# Side-chain swaps in an antibody against a spore coat protein

The target is a spore coat protein from Bacillales, possibly a single domain of it.

Target sequence: MNHNKDYDRDHDREDTLHTGGLQDVLKQAYEVEDELMRQYMITAERIHDNPELKDRLLNFAQGNAKRTRQLQDELKQL

Starting antibody Fv, numbered sequentially along each chain: VH: QVQLVQSGAEVKKPGASVKVSCKASGYNFLLSSINWVRQAPGQGLEWMGWIDLLLGETNYAQKVQGRVTMTADTSTSTAYMDLRSLRSDDTAVYYCARMYLPSKPGALDVWGQGTTVTVSS VL: DIVMTQTPLSLSVTPGQPASISCKSSQSLDNIILGTLLYWYLQKPGQPPQLLIYKASYRYSGVPDRFSGSGSGTDFTLKISRVEAEDVGIYYCMQDSDDGKTFGQGTKVEIK

This is the structural model for those sequences.
Amino acid sequence: MNHNKDYDRDHDREDTLHTGGLQDVLKQAYEVEDELMRQYMITAERIHDNPELKDRLLNFAQGNAKRTRQLQDELKQL
Amino acid sequence: QVQLVQSGAEVKKPGASVKVSCKASGYNFLLSSINWVRQAPGQGLEWMGWIDLLLGETNYAQKVQGRVTMTADTSTSTAYMDLRSLRSDDTAVYYCARMYLPSKPGALDVWGQGTTVTVSS
Amino acid sequence: DIVMTQTPLSLSVTPGQPASISCKSSQSLDNIILGTLLYWYLQKPGQPPQLLIYKASYRYSGVPDRFSGSGSGTDFTLKISRVEAEDVGIYYCMQDSDDGKTFGQGTKVEIK
């Protein structure tokens, strides 16, 4: 079975994220955000003498947590 | 050390309201939800609802929808469950339990000691 | 609403013998992102529930390895390979969905 290998057509097919590929990318992004949330939490819990930095890292963790919810919502709609 | 400590036992008459508190310590309260679960004498566990501290959202079980309000005070890391228009079949032990996102979420991994609410005429 | 059905409702077990508890849901509990949203709890006499198994098959920290969970979709099993006296209590399965949480009726495990 011959593939049509014209550059634009084949490039668009291979570079374009189809539903399965989009799911993989978004699931991977979810896992990264979830891990960053945890790492910021661990680091913030070890800060005892810099309350401003501690608060910033906790805010970063909250941002990561919100993005995990947004990514879950996006994945449900695929 | 992670713990949830609840307010003491309550005795109420039908038609009254009760407000149970659940004070969290030892973890980041804002990355969690607090679920409320009750257990009538000799009966199983019944989920009543949850408050999500991350987004400030609530979700109530249909059976108690309209009679329950779940709130939190983030400055004291305390969740509250207010149940109104009490009936004798609201007699139960009321538990709070957390779901904590950093500890691989979905589970109610830490529970309060329970608060006995007795509704009797 | 998702209905959770446990069987049996009661077990009487000689110490050291295995036990098995079934939990069936009225809908699939599989979630593409979060895995299988099925949980097992033990409520010992006079205590609040404690988490045993999360996401169908993972033991919670500190839970002895004689406890194991299995299943996917709608059919789930909790096994205790060798029941000990400290395992006495009521076992509950729980589902977690966007609509909320539902517990099974409970399975009372007692020692013969």

All structures and outcomes here are computed predictions, not laboratory measurements.

## Step 1: Heavy-chain 55 and 102, light-chain 98

With proline in place of heavy-chain Leu55 and glutamine in place of both heavy-chain Pro102 and light-chain Asp98, predicted binding is reduced. Originally, Leu55 rests against target Lys66, Pro102 lies on target Met37, and Asp98 forms a salt bridge with target Lys76. The variant cannot be placed reliably, so its contacts are unknown. The starting antibody remains the working design.

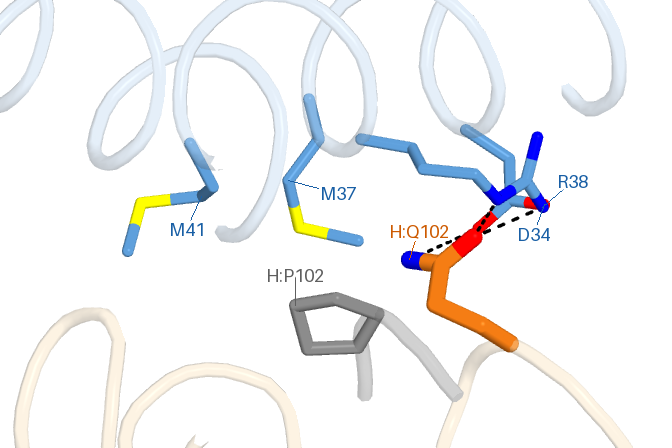
Glutamine (orange) in place of heavy-chain Pro102 (gray), with target Asp34, Met37, Arg38 and Met41 (blue). In every panel, a dashed line is a polar contact in that particular model; some don't hold up in repeat predictions, and the text doesn't count them.

## Step 2: Heavy-chain 55, light-chain 31

Aspartate in place of both heavy-chain Leu55 and light-chain Asn31 is expected to enhance affinity. Position 55 trades packing on target Lys66 for a salt bridge with target Arg69, while light-chain 31 makes no consistent contact either way. An acid plausibly suits this basic patch, though neither swap is tested alone. Both enter the working design.

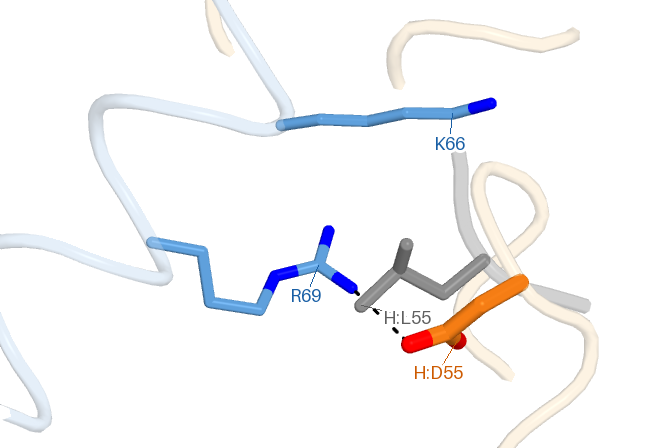
Aspartate in place of heavy-chain Leu55, with target Lys66 and Arg69.

## Step 3: Heavy-chain 30, light-chain 31

With tyrosine in place of heavy-chain Leu30 and asparagine in place of light-chain Asp31, the modelled interaction gets weaker. Tyrosine meets target Gln62 just as leucine does, and light-chain 31 still has no stable partner. The contacts leave this loss unexplained, and neither swap is kept.

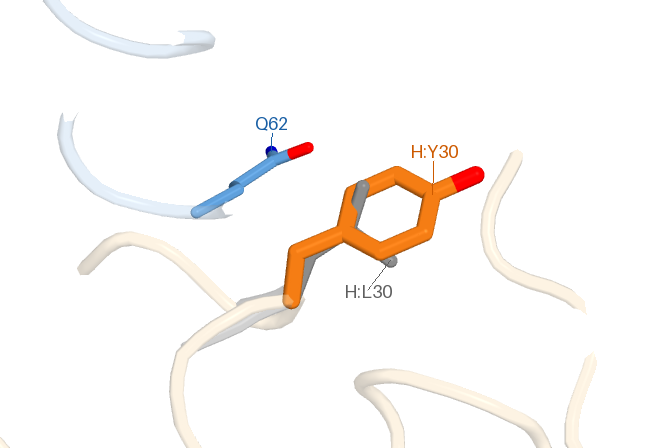
Tyrosine in place of heavy-chain Leu30, with target Gln62.

## Step 4: Heavy-chain 54 and 55

Glutamine in place of heavy-chain Leu54, with tyrosine in place of neighboring Asp55, is expected to reduce affinity. The original pair packs against target Ala65 and Lys66 and bridges to Arg69. The new arrangement is uncertain, but losing a hydrophobic side chain and a complementary charge together is a plausible cause. Both swaps are dropped.

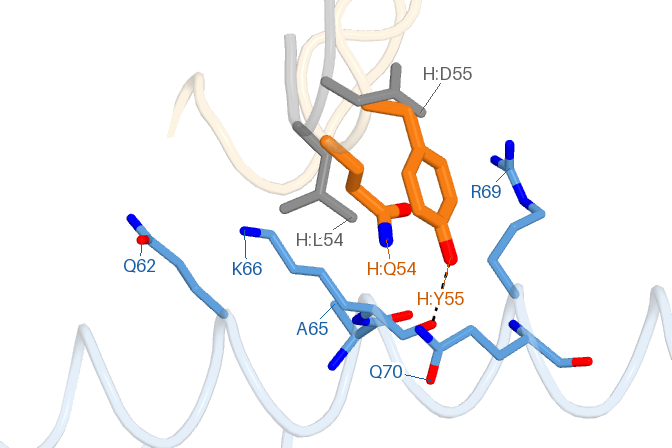
Glutamine and tyrosine in place of heavy-chain Leu54 and Asp55, with target Ala65, Lys66 and Arg69.

## Step 5: Heavy-chain 31 and 54, light-chain 98

This step puts isoleucine in place of heavy-chain Leu31, aspartate in place of heavy-chain Leu54 and lysine in place of light-chain Asp98. Predicted binding is greatly reduced. Leu31 normally nestles against target Met41, Ala61 and Gln62, and Leu54 against target Ala65 and Lys66. No dependable structure emerges, but reshaping one leucine and charging the other could disturb that packing, while Lys98 could repel target Lys76. None is kept.

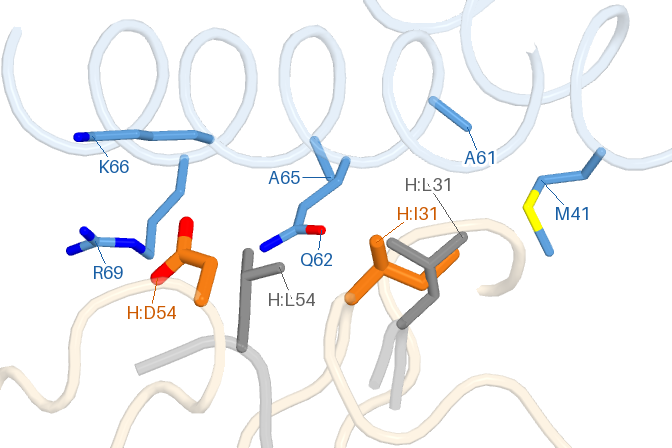
Isoleucine and aspartate in place of heavy-chain Leu31 and Leu54, with target Met41, Ala61, Gln62, Ala65 and Lys66.

## Step 6: Heavy-chain 31, light-chain 98

With valine in place of heavy-chain Leu31 and tryptophan in place of light-chain Asp98, the modelled interaction gets much weaker. The binding geometry is unresolved. Valine may be too short for leucine's site by target Met41, Ala61 and Gln62, and tryptophan cannot form the salt bridge with target Lys76. The working design stands.

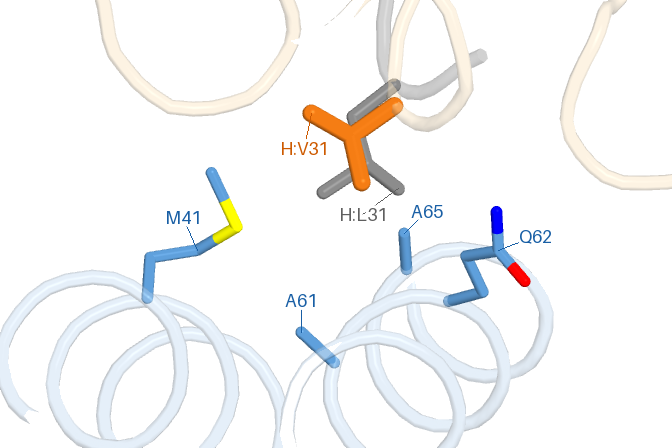
Valine in place of heavy-chain Leu31, with target Met41, Ala61, Gln62 and Ala65.

## Step 7: Light-chain 32, 33 and 98

The light chain receives glutamine in place of Ile32, phenylalanine in place of Ile33 and glutamate in place of Asp98, and predicted binding is reduced. Beforehand, Ile32 grazes target Gln23 and Lys27, Ile33 sits among target Tyr30, Gln72 and Leu75, and Asp98 pairs with target Lys76. Phenylalanine might crowd its site, but without a trustworthy structure that is conjecture. All three are discarded.

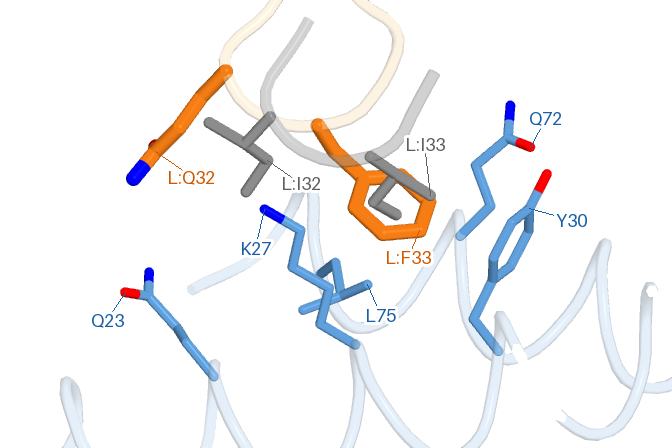
Glutamine and phenylalanine in place of light-chain Ile32 and Ile33, with target Gln23, Lys27, Tyr30, Gln72 and Leu75.

## Step 8: Heavy-chain 54, light-chain 32

Tyrosine in place of both heavy-chain Leu54 and light-chain Ile32 leaves predicted binding essentially unchanged. Tyr54 preserves the packing on target Ala65 and Lys66. Tyr32 settles against target Gln23 and Lys27 and hydrogen-bonds to Asp24, and the heavy chain gains packing elsewhere. Added contacts evidently need not improve a prediction, and the swaps are not retained.

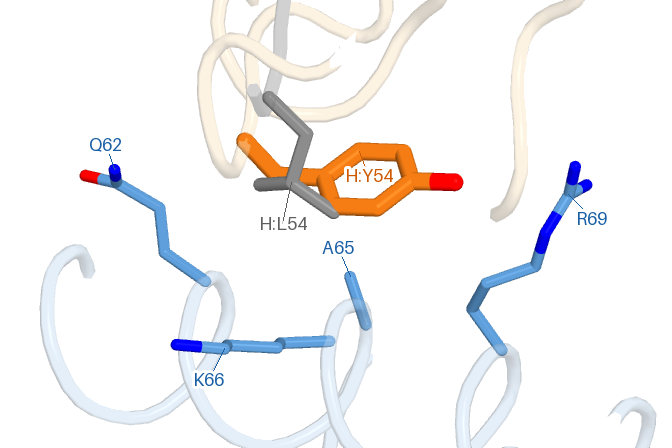
Tyrosine in place of heavy-chain Leu54, with target Gln62, Ala65, Lys66 and Arg69.

## Step 9: Heavy-chain 28, light-chain 33

With glutamine in place of heavy-chain Asn28 and leucine in place of light-chain Ile33, the modelled interaction gets stronger. The longer glutamine lies against target Met41 and Leu58, which asparagine only brushes. Leu33 keeps target Tyr30, Gln72 and Leu75 and adds Lys27. Either could contribute, and both are carried forward.

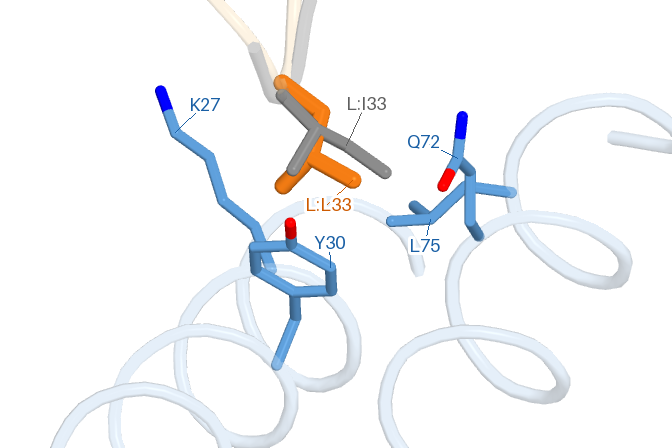
Leucine in place of light-chain Ile33, with target Lys27, Tyr30, Gln72 and Leu75.

## Step 10: Heavy-chain 103, light-chain 33

Aspartate in place of heavy-chain Ser103, with histidine in place of light-chain Leu33, is expected to reduce affinity sharply. Ser103 has no regular partner, whereas Leu33 contacts target Lys27, Tyr30, Gln72 and Leu75. The variant has no reliable placement. A polar ring may suit leucine's site poorly, but the added charge could also matter. Both swaps are rejected.

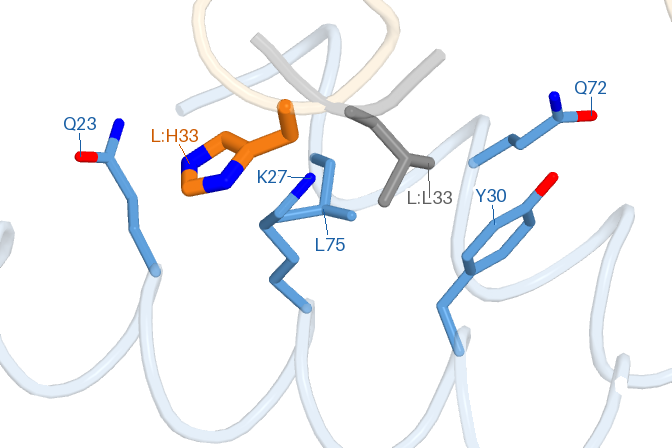
Histidine in place of light-chain Leu33, with target Lys27, Tyr30, Gln72 and Leu75.

## Step 11: Light-chain 33

With glutamine in place of light-chain Leu33, predicted binding is reduced. Glutamine retains target Lys27, Tyr30 and Leu75 but loses Gln72. A backbone hydrogen bond between light-chain Ile32 and target Lys27 also disappears, as does heavy-chain Pro102's packing on target Met37. This isolated swap suggests that the site prefers a nonpolar side chain, and leucine stays.

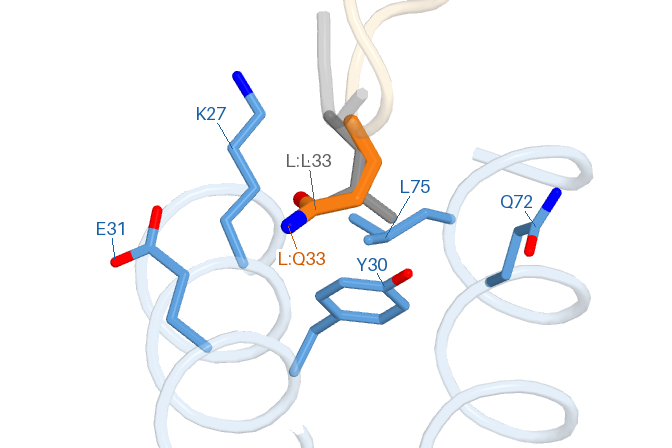
Glutamine in place of light-chain Leu33, with target Lys27, Tyr30, Gln72 and Leu75.

## Step 12: Heavy-chain 101

Tyrosine in place of heavy-chain Leu101 is expected to enhance affinity. Leucine contacts target Met37, while tyrosine reaches both Met37 and Ala65. The larger ring probably covers more of this nonpolar helical surface, and it joins the working design.

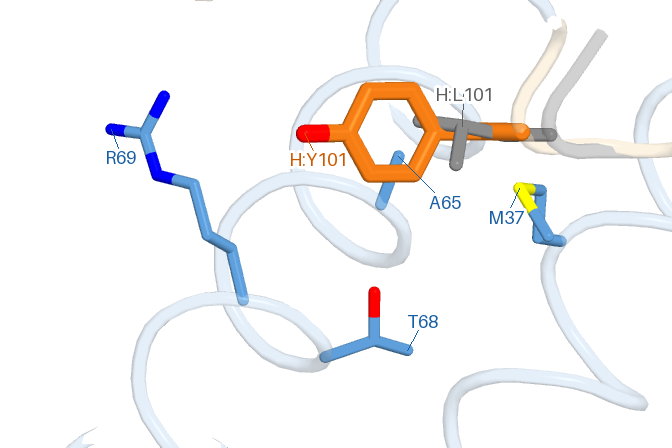
Tyrosine in place of heavy-chain Leu101, with target Met37, Ala65, Thr68 and Arg69.

## Step 13: Heavy-chain 105 and 106, light-chain 97

This step puts tyrosine in place of heavy-chain Pro105, asparagine in place of heavy-chain Gly106 and arginine in place of light-chain Ser97. Predicted binding is improved. Position 105 loses a faint contact with target Tyr30, position 106 stays unengaged, and position 97 begins to skim target Lys76.

Elsewhere, heavy-chain Asp55 gains packing and a salt bridge with target Lys66, and light-chain Ile32 leans on target Gln23, while light-chain Asp98 loses its hold on Lys76. The benefit may therefore be indirect. All three swaps are kept.

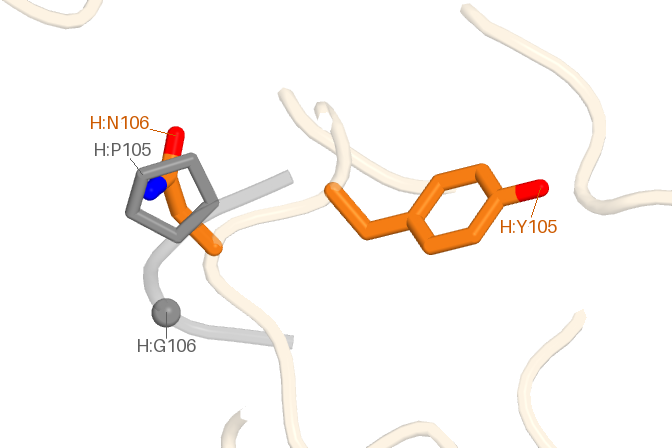
Tyrosine and asparagine in place of heavy-chain Pro105 and Gly106, with the old binder overlaid on the new pose and no target residue near enough to draw.

## Step 14: Heavy-chain 100

With isoleucine in place of heavy-chain Tyr100, the modelled interaction gets weaker. Tyrosine only grazes target Met41, and isoleucine makes no lasting contact. Along the same loop, however, Tyr101 loses target Met37, and Pro102 and Ser103 lose backbone hydrogen bonds to target Arg38, although Pro102 now packs against it. Tyr100 may support the loop's shape, and it is retained.

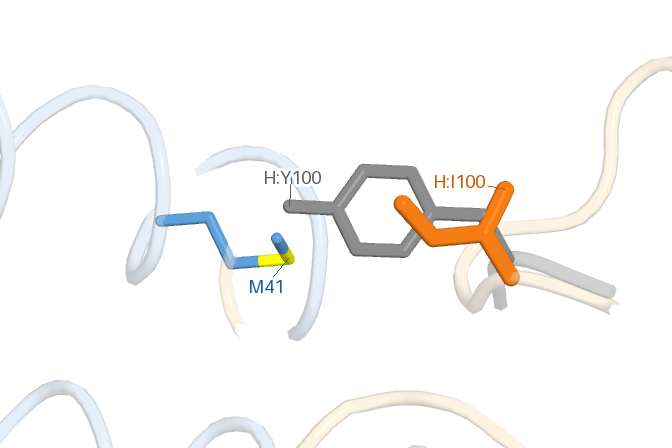
Isoleucine in place of heavy-chain Tyr100, with target Met41.

## Step 15: Light-chain 33 and 34

Valine in place of both light-chain Leu33 and Leu34 improves predicted binding. Val33 keeps target Lys27, Tyr30, Gln72 and Leu75, while position 34 shifts from target Tyr30 to Gln72. Light-chain Arg97 gains packing and a backbone hydrogen bond with target Lys76, despite bringing like charges together. Smaller side chains may let the light chain settle more favorably, and both are adopted.

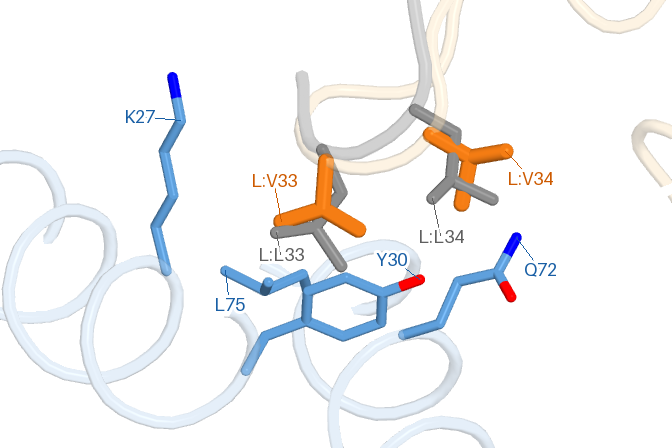
Valines in place of light-chain Leu33 and Leu34, with target Lys27, Tyr30, Gln72 and Leu75.

## Step 16: Heavy-chain 28

Asparagine in place of heavy-chain Gln28 is expected to reduce affinity. Packing against target Met41 and Leu58 fades to a glancing touch. Because both side chains end in an amide, this lone reversal points to glutamine's extra reach as the useful feature. Gln28 stays.

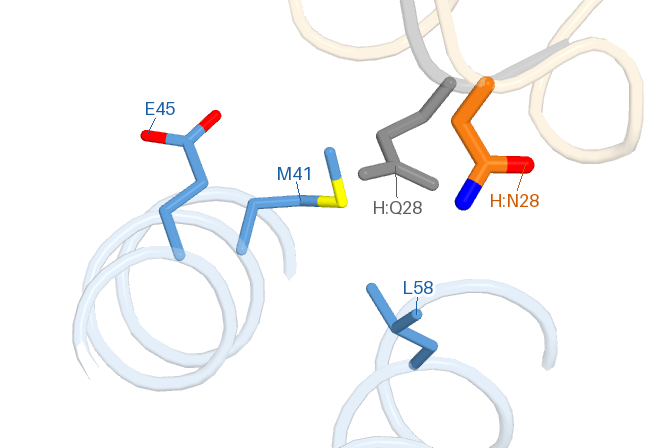
Asparagine in place of heavy-chain Gln28, with target Met41, Glu45 and Leu58.

## The resulting design

The working design from step 15 is the best overall, with predicted binding greatly improved over the start. It carries new heavy-chain residues Gln28, Asp55, Tyr101, Tyr105 and Asn106, and new light-chain residues Asp31, Val33, Val34 and Arg97.

Final sequence: VH: QVQLVQSGAEVKKPGASVKVSCKASGYQFLLSSINWVRQAPGQGLEWMGWIDLLDGETNYAQKVQGRVTMTADTSTSTAYMDLRSLRSDDTAVYYCARMYYPSKYNALDVWGQGTTVTVSS VL: DIVMTQTPLSLSVTPGQPASISCKSSQSLDDIVVGTLLYWYLQKPGQPPQLLIYKASYRYSGVPDRFSGSGSGTDFTLKISRVEAEDVGIYYCMQDRDDGKTFGQGTKVEIK

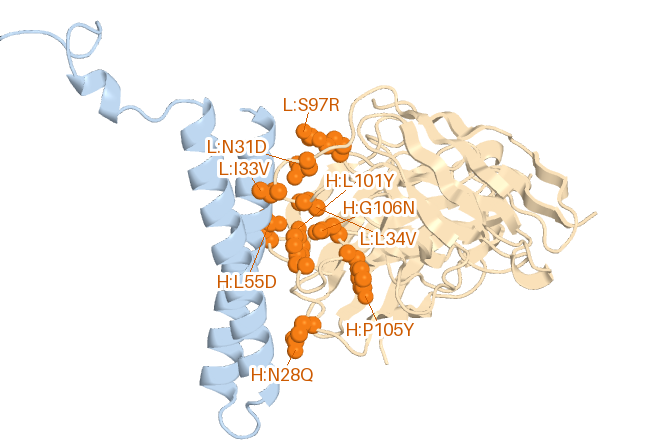
The final complex, with the target pale blue, the binder pale orange and side chains that differ from the start as orange spheres.

## What this target wants

The predictions favor heavy-chain packing across the target's helices: glutamine's reach at 28 for Met41 and Leu58, leucines at 30, 31 and 54 around Gln62, and tyrosine at 101 for Met37 and Ala65, flanked by the binder's Tyr100 and Pro102. Acidic heavy-chain Asp52, Asp55 and Glu57 complement target Lys66 and Arg69. At light-chain 33 and 34, compact aliphatic side chains are favored against the target surface around Tyr30, Gln72 and Leu75.

The predictions argue against glutamine at light-chain 33, asparagine at heavy-chain 28 and isoleucine at heavy-chain 100. Combined swaps cast less certain doubt on rings at light-chain 33, beta-branched residues at heavy-chain 31, and glutamine or aspartate at heavy-chain 54. Every variant replacing light-chain Asp98 also fares worse, but none isolates it, and its salt bridge is absent from the final model.